Fitting a helical minibinder to a charged and aromatic surface

The site on this target, a recombinase zinc beta ribbon domain-containing protein, mixed tryptophans and tyrosines with arginines and lysines, spread over strands and loops. A binder had to cover the rings with nonpolar surface while leaving the nearby charges and backbone groups with partners or water.

Target sequence: MILGKCPCCGGNVLSQTITARGQKVHLYHCEHAIKERDVNDDYVFSATSTCRFQVYSNALLRWNKRSLSELEMKKLLQEGQIVVRLHGKKGTREYFKYVVTNPEYGVSILWDREVV

Starting binder, 70 residues: SEEEEEERIFRAKLQEAVEEGDPIKVLELIQRFFAKKGGGVSKSLQKFVDKVLDVAEDKYLEQEEESKNN

Co-folded model of the target and the binder:
């Protein structure tokens, strides 16, 4: 399924379900960011990759955002930012933050930016 | 392994940020490192980060509350 355009290279961003340490997660990745298993069963970028853009659906898990949905990812790719509801580790306070695409990390939380 | 080396480097950077006392820098380092770790990290690193995150988050929220009241 095509989610939108890659902010790094303009290719199509695809959704792939993977299993990581026993958990099913979505990997949202540019079609040009090709990963393959190596001899140690680790995912590495293929030598033919021309892009490194990828987002794990659980990228915000530490703030109790268990999954970034495909719909949220579509909006993020279309608009360049979304507002997400996060919770602290103790769960006593919620706060809203902008999340943006990032070519190196996939997504970034903008801690210094107030959500209006 | 490459993963073990990445974890060692990250732990050192995170400890430096803690010592500097900048909770936003700590939160950014944690977010950026774990954004690439969809499969998780070692239990040792997870325990270290959990402690650091708890402290940094409390400091961040306290600073945010103080700025609203001033």
């Amino acid at each position: 399924m095509i989610l939108g355009k890659c902010p790094c290279c303009g290719g199509n961003v695809l959704s792939q379900t993977i299993t990581a340490r026993g958990q099913k997660v979505h990997l949202y990745h540019c079609e040009h960011a090709i990963k393959e298993r190596d001899v140690n069963d680790d995912y590495v970028f293929s030598a033919t990759s021309t892009c490194r853009f990828q987002v794990y659906s659980n990228a915000l898990l530490r703030w109790n955002k268990r999954s970034l949905s495909e719909l949220e990812m579509k909006k993020l790719l279309q608009e360049g930012q979304i507002v997400v509801r996060l919770h602290g580790k103790k769960g006593t306070r919620e706060y809203f933050k902008y999340v943006v695409t990032n070519p190196e990390y996939g997504v970034s939380i903008l801690w210094d930016r107030e959500v209006v | 392994s490459e993963e073990e080396e990445e974890e060692r480097i990250f732990r050192a950077k995170l400890q430096e940020a803690v010592e500097e006392g900048d909770p936003i820098k700590v939160l950014e380092l944690i977010q950026r490192f774990f954004a690439k770790k969809g499969g998780g990290v070692s239990k040792s690193l997870q325990k270290f980060v959990d402690k650091v995150l708890d402290v940094a988050e409390d400091k961040y929220l306290e600073q945010e509350e103080e700025s609203k009241n001033n």

Structures and effects alike were computed, with every outcome resting on a model's assessment of the interface rather than a measurement. The binder met the target mainly through its second and third helices. Each design was made by editing the best binder so far, the incumbent, and was compared with it.

Design 1. Given I24Y + I30L + E57V, predicted binding dropped sharply. In helix 2, Y24 covered target W111 and D112 as isoleucine had, and L30 settled against target W63. In helix 3, E57 had hydrogen-bonded to target Y95 and the K89 backbone, whereas valine merely rested on Y95. Binder Y60 also lost its bond to the target W111 backbone. The missing polar contacts were a plausible cause, though three edits shared the blame.

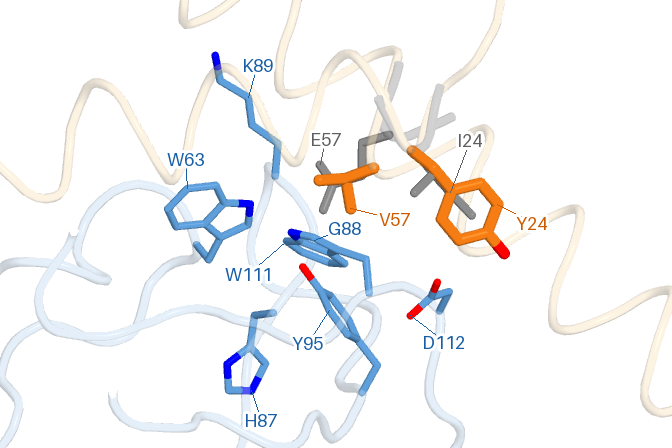
E57V and I24Y are shown near target K89, Y95, W111 and D112, with old side chains gray, new ones orange and target residues blue. The close-ups each come from a single predicted structure, whose polar contacts are dashed; only those that persist from model to model count as bonds in the text.

Design 2. The K36S + E57F variant, set against the incumbent, was a much weaker binder in the model. Serine in helix 2 gave up the lysine's packing on target Y105. F57 lay against target Y95 and W111, but its ring could not replace the glutamate's hydrogen bonds. The starting binder remained the incumbent.

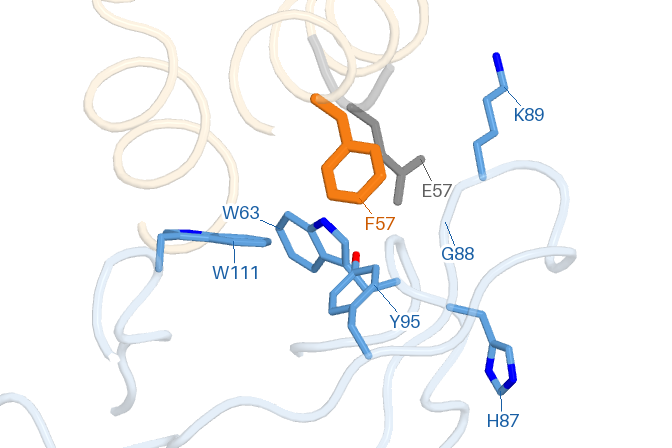
E57F is shown with target G88, K89, Y95 and W111.

Design 3. For E2R + G40L + E65D, the model indicated improved binding. Position 2 in helix 1 had no lasting target contact either way, and D65 in helix 3 kept the salt bridge to target R93. In the loop between helices 2 and 3, G40 had only grazed target R21, while leucine packed on A20. This added nonpolar contact was the likeliest source of the gain, although it was not isolated. All three edits were carried forward.

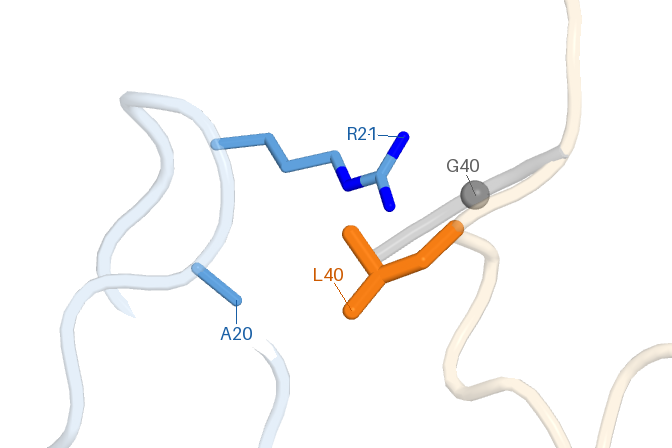
G40L is shown beside target A20 and R21.

Design 4. With A35G + L40M + D54E, predicted binding stayed about level. Position 35 in helix 2 remained at the fringe of contact. M40 held target A20 and reached Y56, and E54 in helix 3 added a salt bridge to its packing on target K90. The extra contacts brought no net benefit, and the edits were not kept.

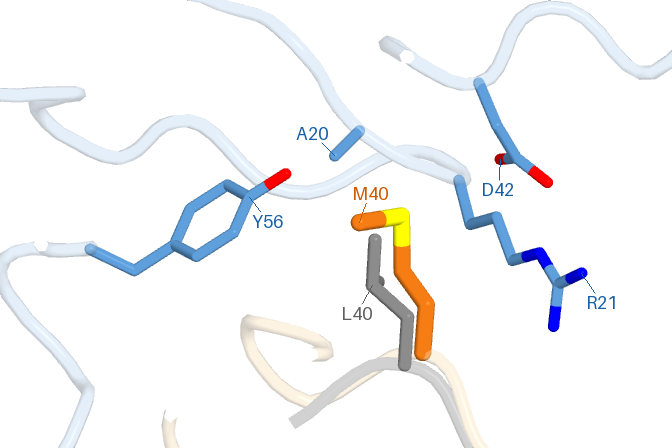
L40M is shown among target A20, R21, D42 and Y56.

Design 5. The I24V + A35I + L61F variant was predicted to bind far more weakly than the incumbent. The shorter V24 lost its packing on target W111, while F61 in helix 3 still covered target R93 and Y95. I35 pressed on target A59 and V107, and binder Q31 lost its bond to the V107 backbone. Binder L40 and L53 also came off target A20 and W63, suggesting that added bulk had shifted the fit.

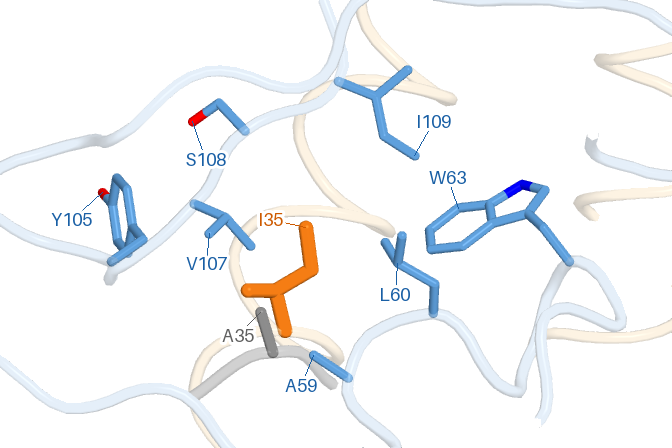
A35I is shown facing target A59, Y105 and V107.

Design 6. Modelled binding was impaired by R32N + D50N + L61Q. N32 in helix 2 stayed on target Y105 and gained a hydrogen bond to S108, but binder Q31 lost its bonds to the target V107 and I109 backbone. In helix 3, neutralizing D50 traded salt bridges with target R62 and K89 for a hydrogen bond to R62. Q61 largely withdrew from target R93 and Y95. Any of these losses could have mattered.

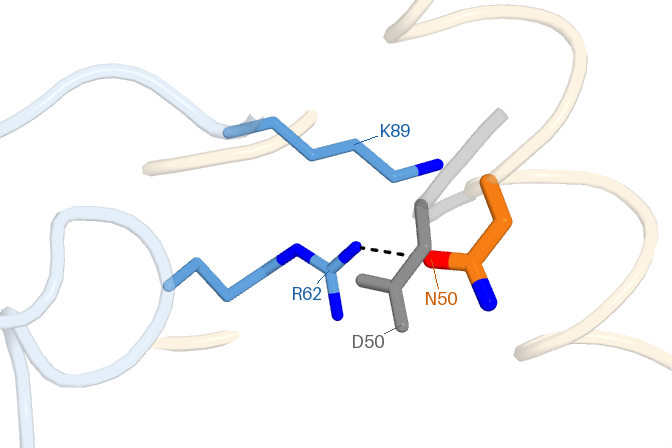
D50N is shown with target R62 and K89.

Design 7. Given V49F + D65S, computed binding fell steeply. V49 in helix 3 had only brushed target R62, and phenylalanine found no stable partner. Serine, short and uncharged, lost the salt bridge to target R93. That loss offered one explanation, but the bulky F49 might also have disturbed the binder's own packing.

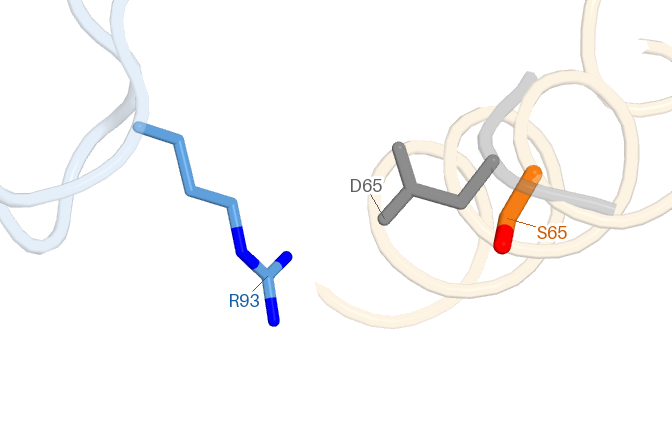
D65S is shown near target R93.

Design 8. The D50E + L53F variant was roughly equivalent to the incumbent in predicted binding. E50 kept the charge yet lost the salt bridges to target R62 and K89. F53 in helix 3 preserved the leucine's packing on target R62 and W63 and extended it to G88. Either both edits were tolerated or one offset the other, and neither was retained.

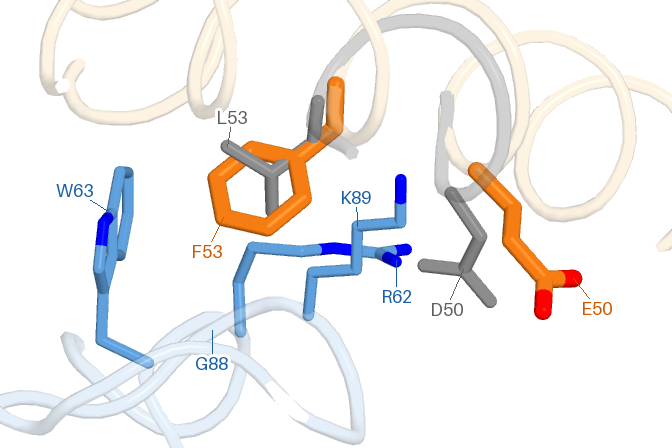
L53F and D50E are shown with target R62, W63, G88 and K89.

Design 9. For R32N + D54V + E57T, the model indicated severely impaired binding. N32 still lay on target Y105, and position 54 moved its packing from target K90 to K89. In the incumbent, E57 bonded to target Y95 and the G88 backbone. Threonine made neither bond, probably because its hydroxyl sat too close to the helix to reach them.

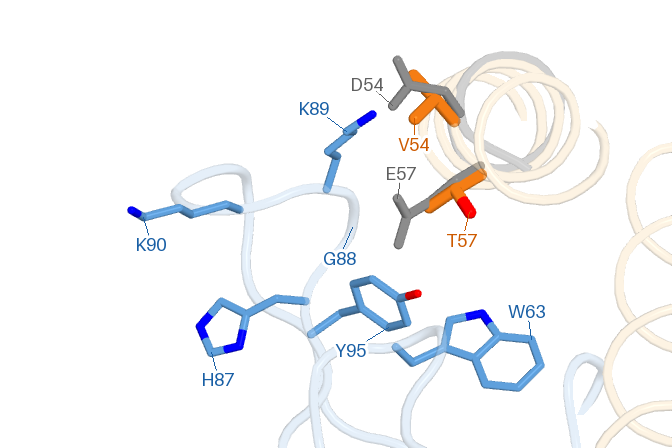
E57T and D54V are shown with target G88, K89, K90 and Y95.

Design 10. With Q46I alone, predicted binding rose. Both side chains at this helix 3 position made only glancing contact with target R62, so the contacts did not explain the gain. Q46I was carried into the new incumbent.

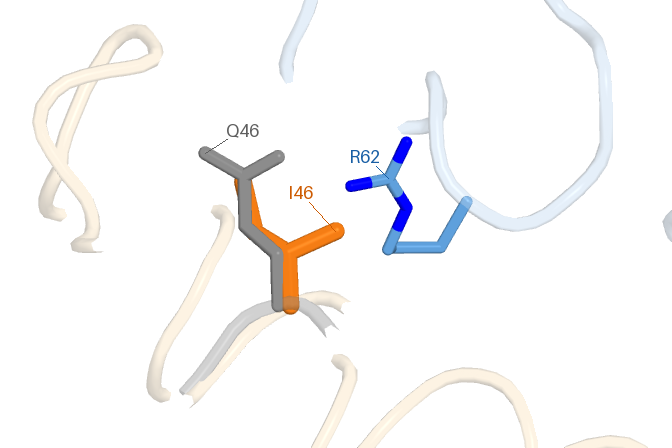
Q46I is shown beside target R62.

Design 11. The E28M + A35S + I46L variant, compared with the incumbent, was a weaker binder in the model. Position 28 in helix 2 still skimmed target W111, S35 had the same faint contacts as alanine, and L46 grazed target R21 as well as R62. Such small differences left the decline unexplained.

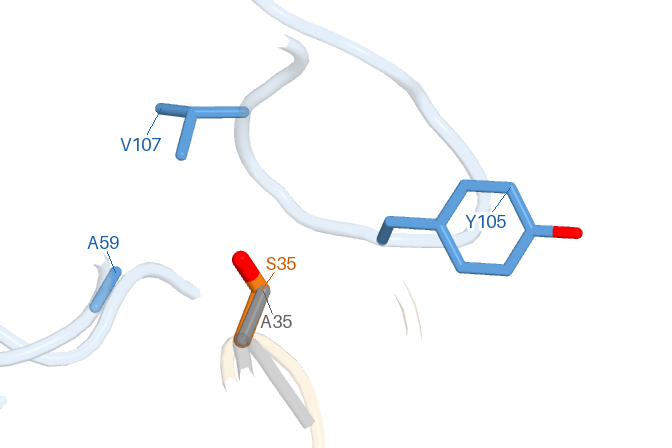
A35S is shown near target A59, Y105 and V107.

Design 12. The prediction for L61E was impaired binding. Glutamate kept the packing on target R93 and Y95 and even added a hydrogen bond to Y95. However, binder E57 lost its bond to the target G88 backbone, and binder I30 and L53 slipped off target W63 and R62, respectively. A second carboxylate one turn from E57 may have unsettled an arrangement that leucine supported.

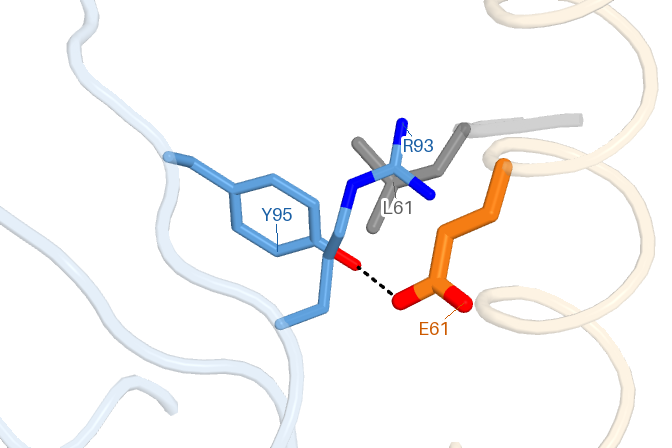
L61E is shown against target R93 and Y95.

Design 13. Given E28S + D54G, modelled binding rose. S28 remained marginal to target W111, and glycine gave up the aspartate's packing on target K90. Binder D58 now hydrogen-bonded to both the side chain and backbone of target T92, and binder A35 packed on target Y105, although Q31 lost a bond to the target I109 backbone. Removing a side chain may have let the target loop settle against helix 3, but the two edits were not separated. Both were kept.

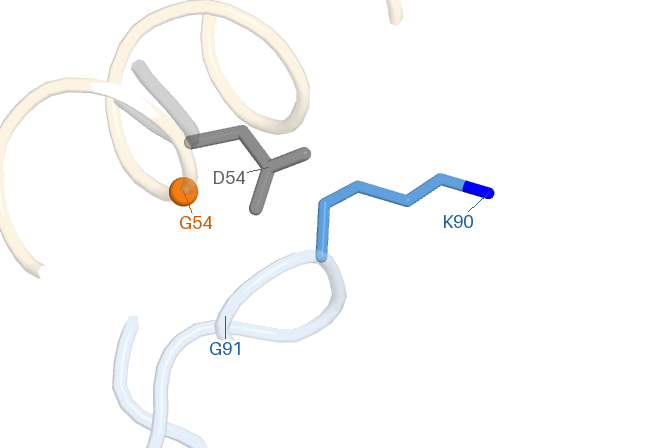
D54G is shown next to target K90 and G91.

Design 14. The G39I + Y60R + L61I variant was predicted to be a far weaker binder than the incumbent. I39 in the loop gained packing on target A20. Y60 in helix 3 had hydrogen-bonded to target K97 and the W111 backbone, and arginine lost both bonds while placing a positive charge near K97. I61 kept its packing on target R93 but left Y95. Repulsion and poorer coverage of the ring probably outweighed the new loop contact.

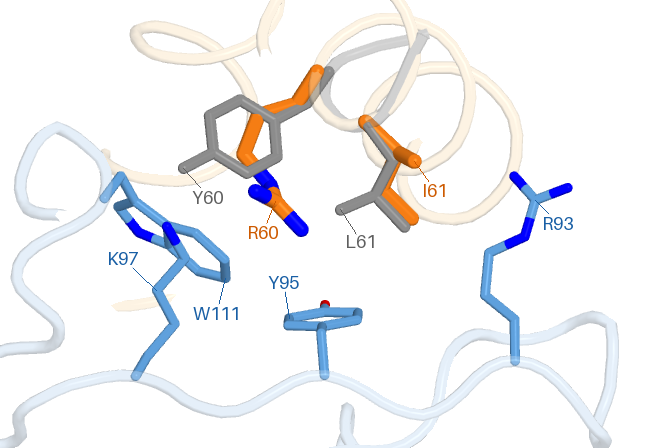
Y60R and L61I are shown with target R93, Y95, K97 and W111.

Design 15. For E57D alone, the model indicated greatly impaired binding. Aspartate, with the same charge but one methylene fewer, lost target Y95 and bonded to the backbone of K89 instead of G88. Binder D58 lost its bonds to target T92 as well. Charge alone was evidently insufficient, and reach appeared to matter.

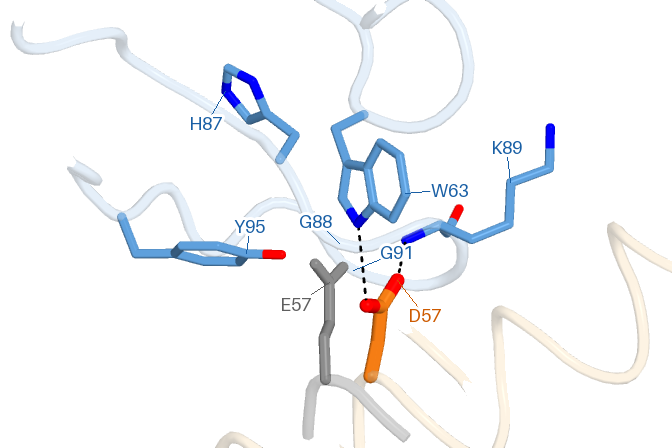
E57D is shown among target G88, K89, G91 and Y95.

Design 16. With E57V by itself, predicted binding dropped heavily. Valine retained packing on target Y95 but could form neither of the glutamate's hydrogen bonds, and the bonds from binder D58 to target T92 again disappeared. This suggested that E57V could have accounted for much of the loss in design 1.

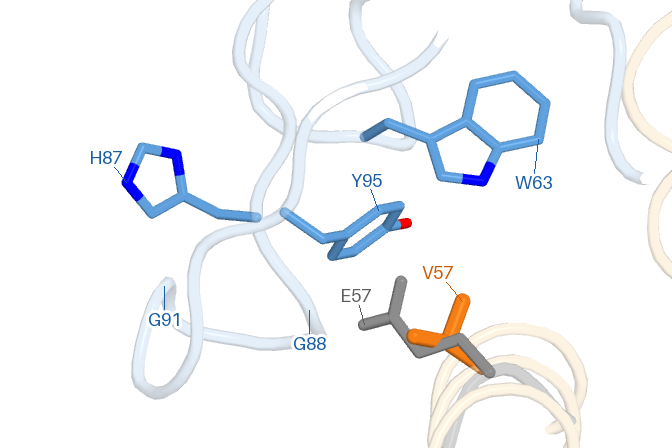
E57V is shown with target H87, G88 and Y95.

Design 17. The S28A + E57K + L61R variant, set against the incumbent, had far weaker computed binding. A28 stayed at the edge of target W111, but neither K57 nor R61 held any consistent target contact, and binder D58 left target T92. Two new positive charges were probably repelled by a region already bearing target K89, K90 and R93.

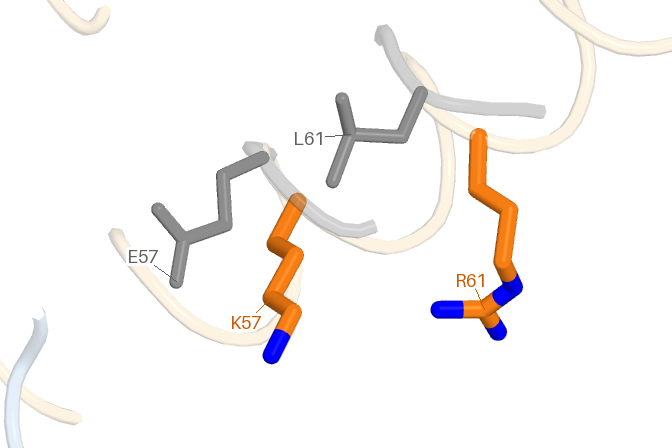
E57K and L61R are shown with the old binder laid onto the new pose, where no target residue is close enough to be drawn.

Design 18. Modelled binding was strongly impaired by A35D + L53Q + D58M. D35 lost the alanine's packing on target Y105, and methionine forfeited both of the aspartate's hydrogen bonds to target T92. Q53 made new bonds to target R62 and still packed on W63, but binder E57 lost its bond to the target G88 backbone. The new polar contacts apparently could not repay these losses.

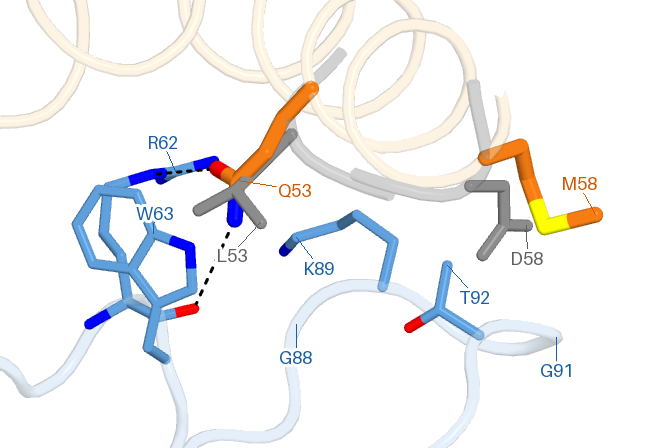
L53Q and D58M are shown with target R62, W63, K89 and T92.

Design 19. Given L53W, predicted binding fell markedly. Tryptophan kept the packing on target R62 and W63 and added K89. Around it, binder I30 and A35 lost their packing on target W63 and Y105, and binder E57 switched its bond from the target G88 backbone to that of K89. Since phenylalanine had been accommodated in design 8, the larger indole may have exceeded the available space.

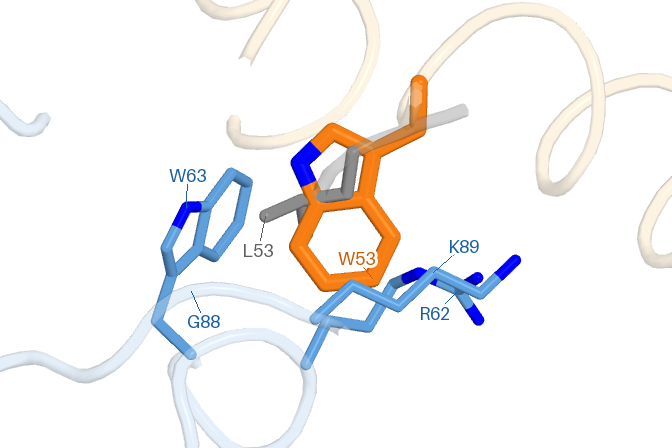
L53W is shown among target R62, W63, G88 and K89.

The best binder overall was design 13, carrying E2R + E28S + G40L + Q46I + D54G + E65D. It was predicted to bind far better than the starting binder, with a confidently modelled interface.

Final binder: SREEEEERIFRAKLQEAVEEGDPIKVLSLIQRFFAKKGGLVSKSLIKFVDKVLGVAEDKYLEQEDESKNN

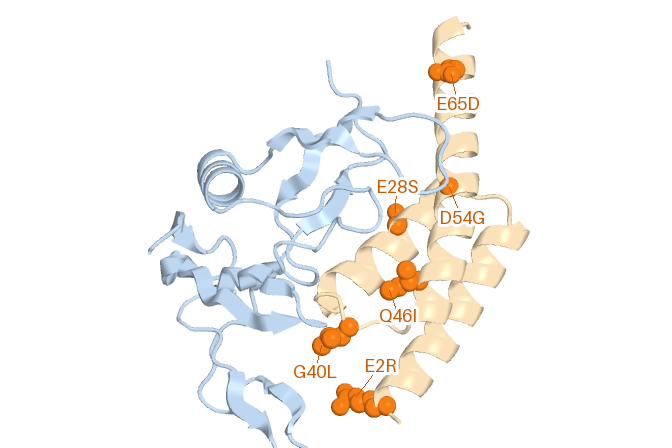
The final complex is shown with the target pale blue, the binder pale orange and the side chains that differ from the start as orange spheres.

The predictions most clearly favored glutamate at binder position 57, long enough to bond to both target Y95 and the G88 backbone. Every design that replaced it fared far worse, including two single edits. Single edits also favored leucine over glutamate at 61, against target R93 and Y95, leucine over tryptophan at 53, against target R62 and W63, and isoleucine over glutamine at 46, for reasons the contacts did not reveal.

Evidence from combined edits was less certain. It favored Y60 against target K97 and W111, aspartate at 58 for target T92, an acid at 65 for target R93, a nonpolar side chain at 40 for target A20, a small nonpolar residue at 35, and serine at 28 together with glycine at 54. Helix 2 supplied the other side of the modelled interface, with I24 and L27 on target W111, I30 on target W63 and Q31 bonded to the target V107 backbone, though L27 and Q31 were never edited. The predictions argued against positive charges facing the target's basic residues from K89 to K97, and against extra bulk or new hydrogen bonds that came at the expense of neighboring contacts.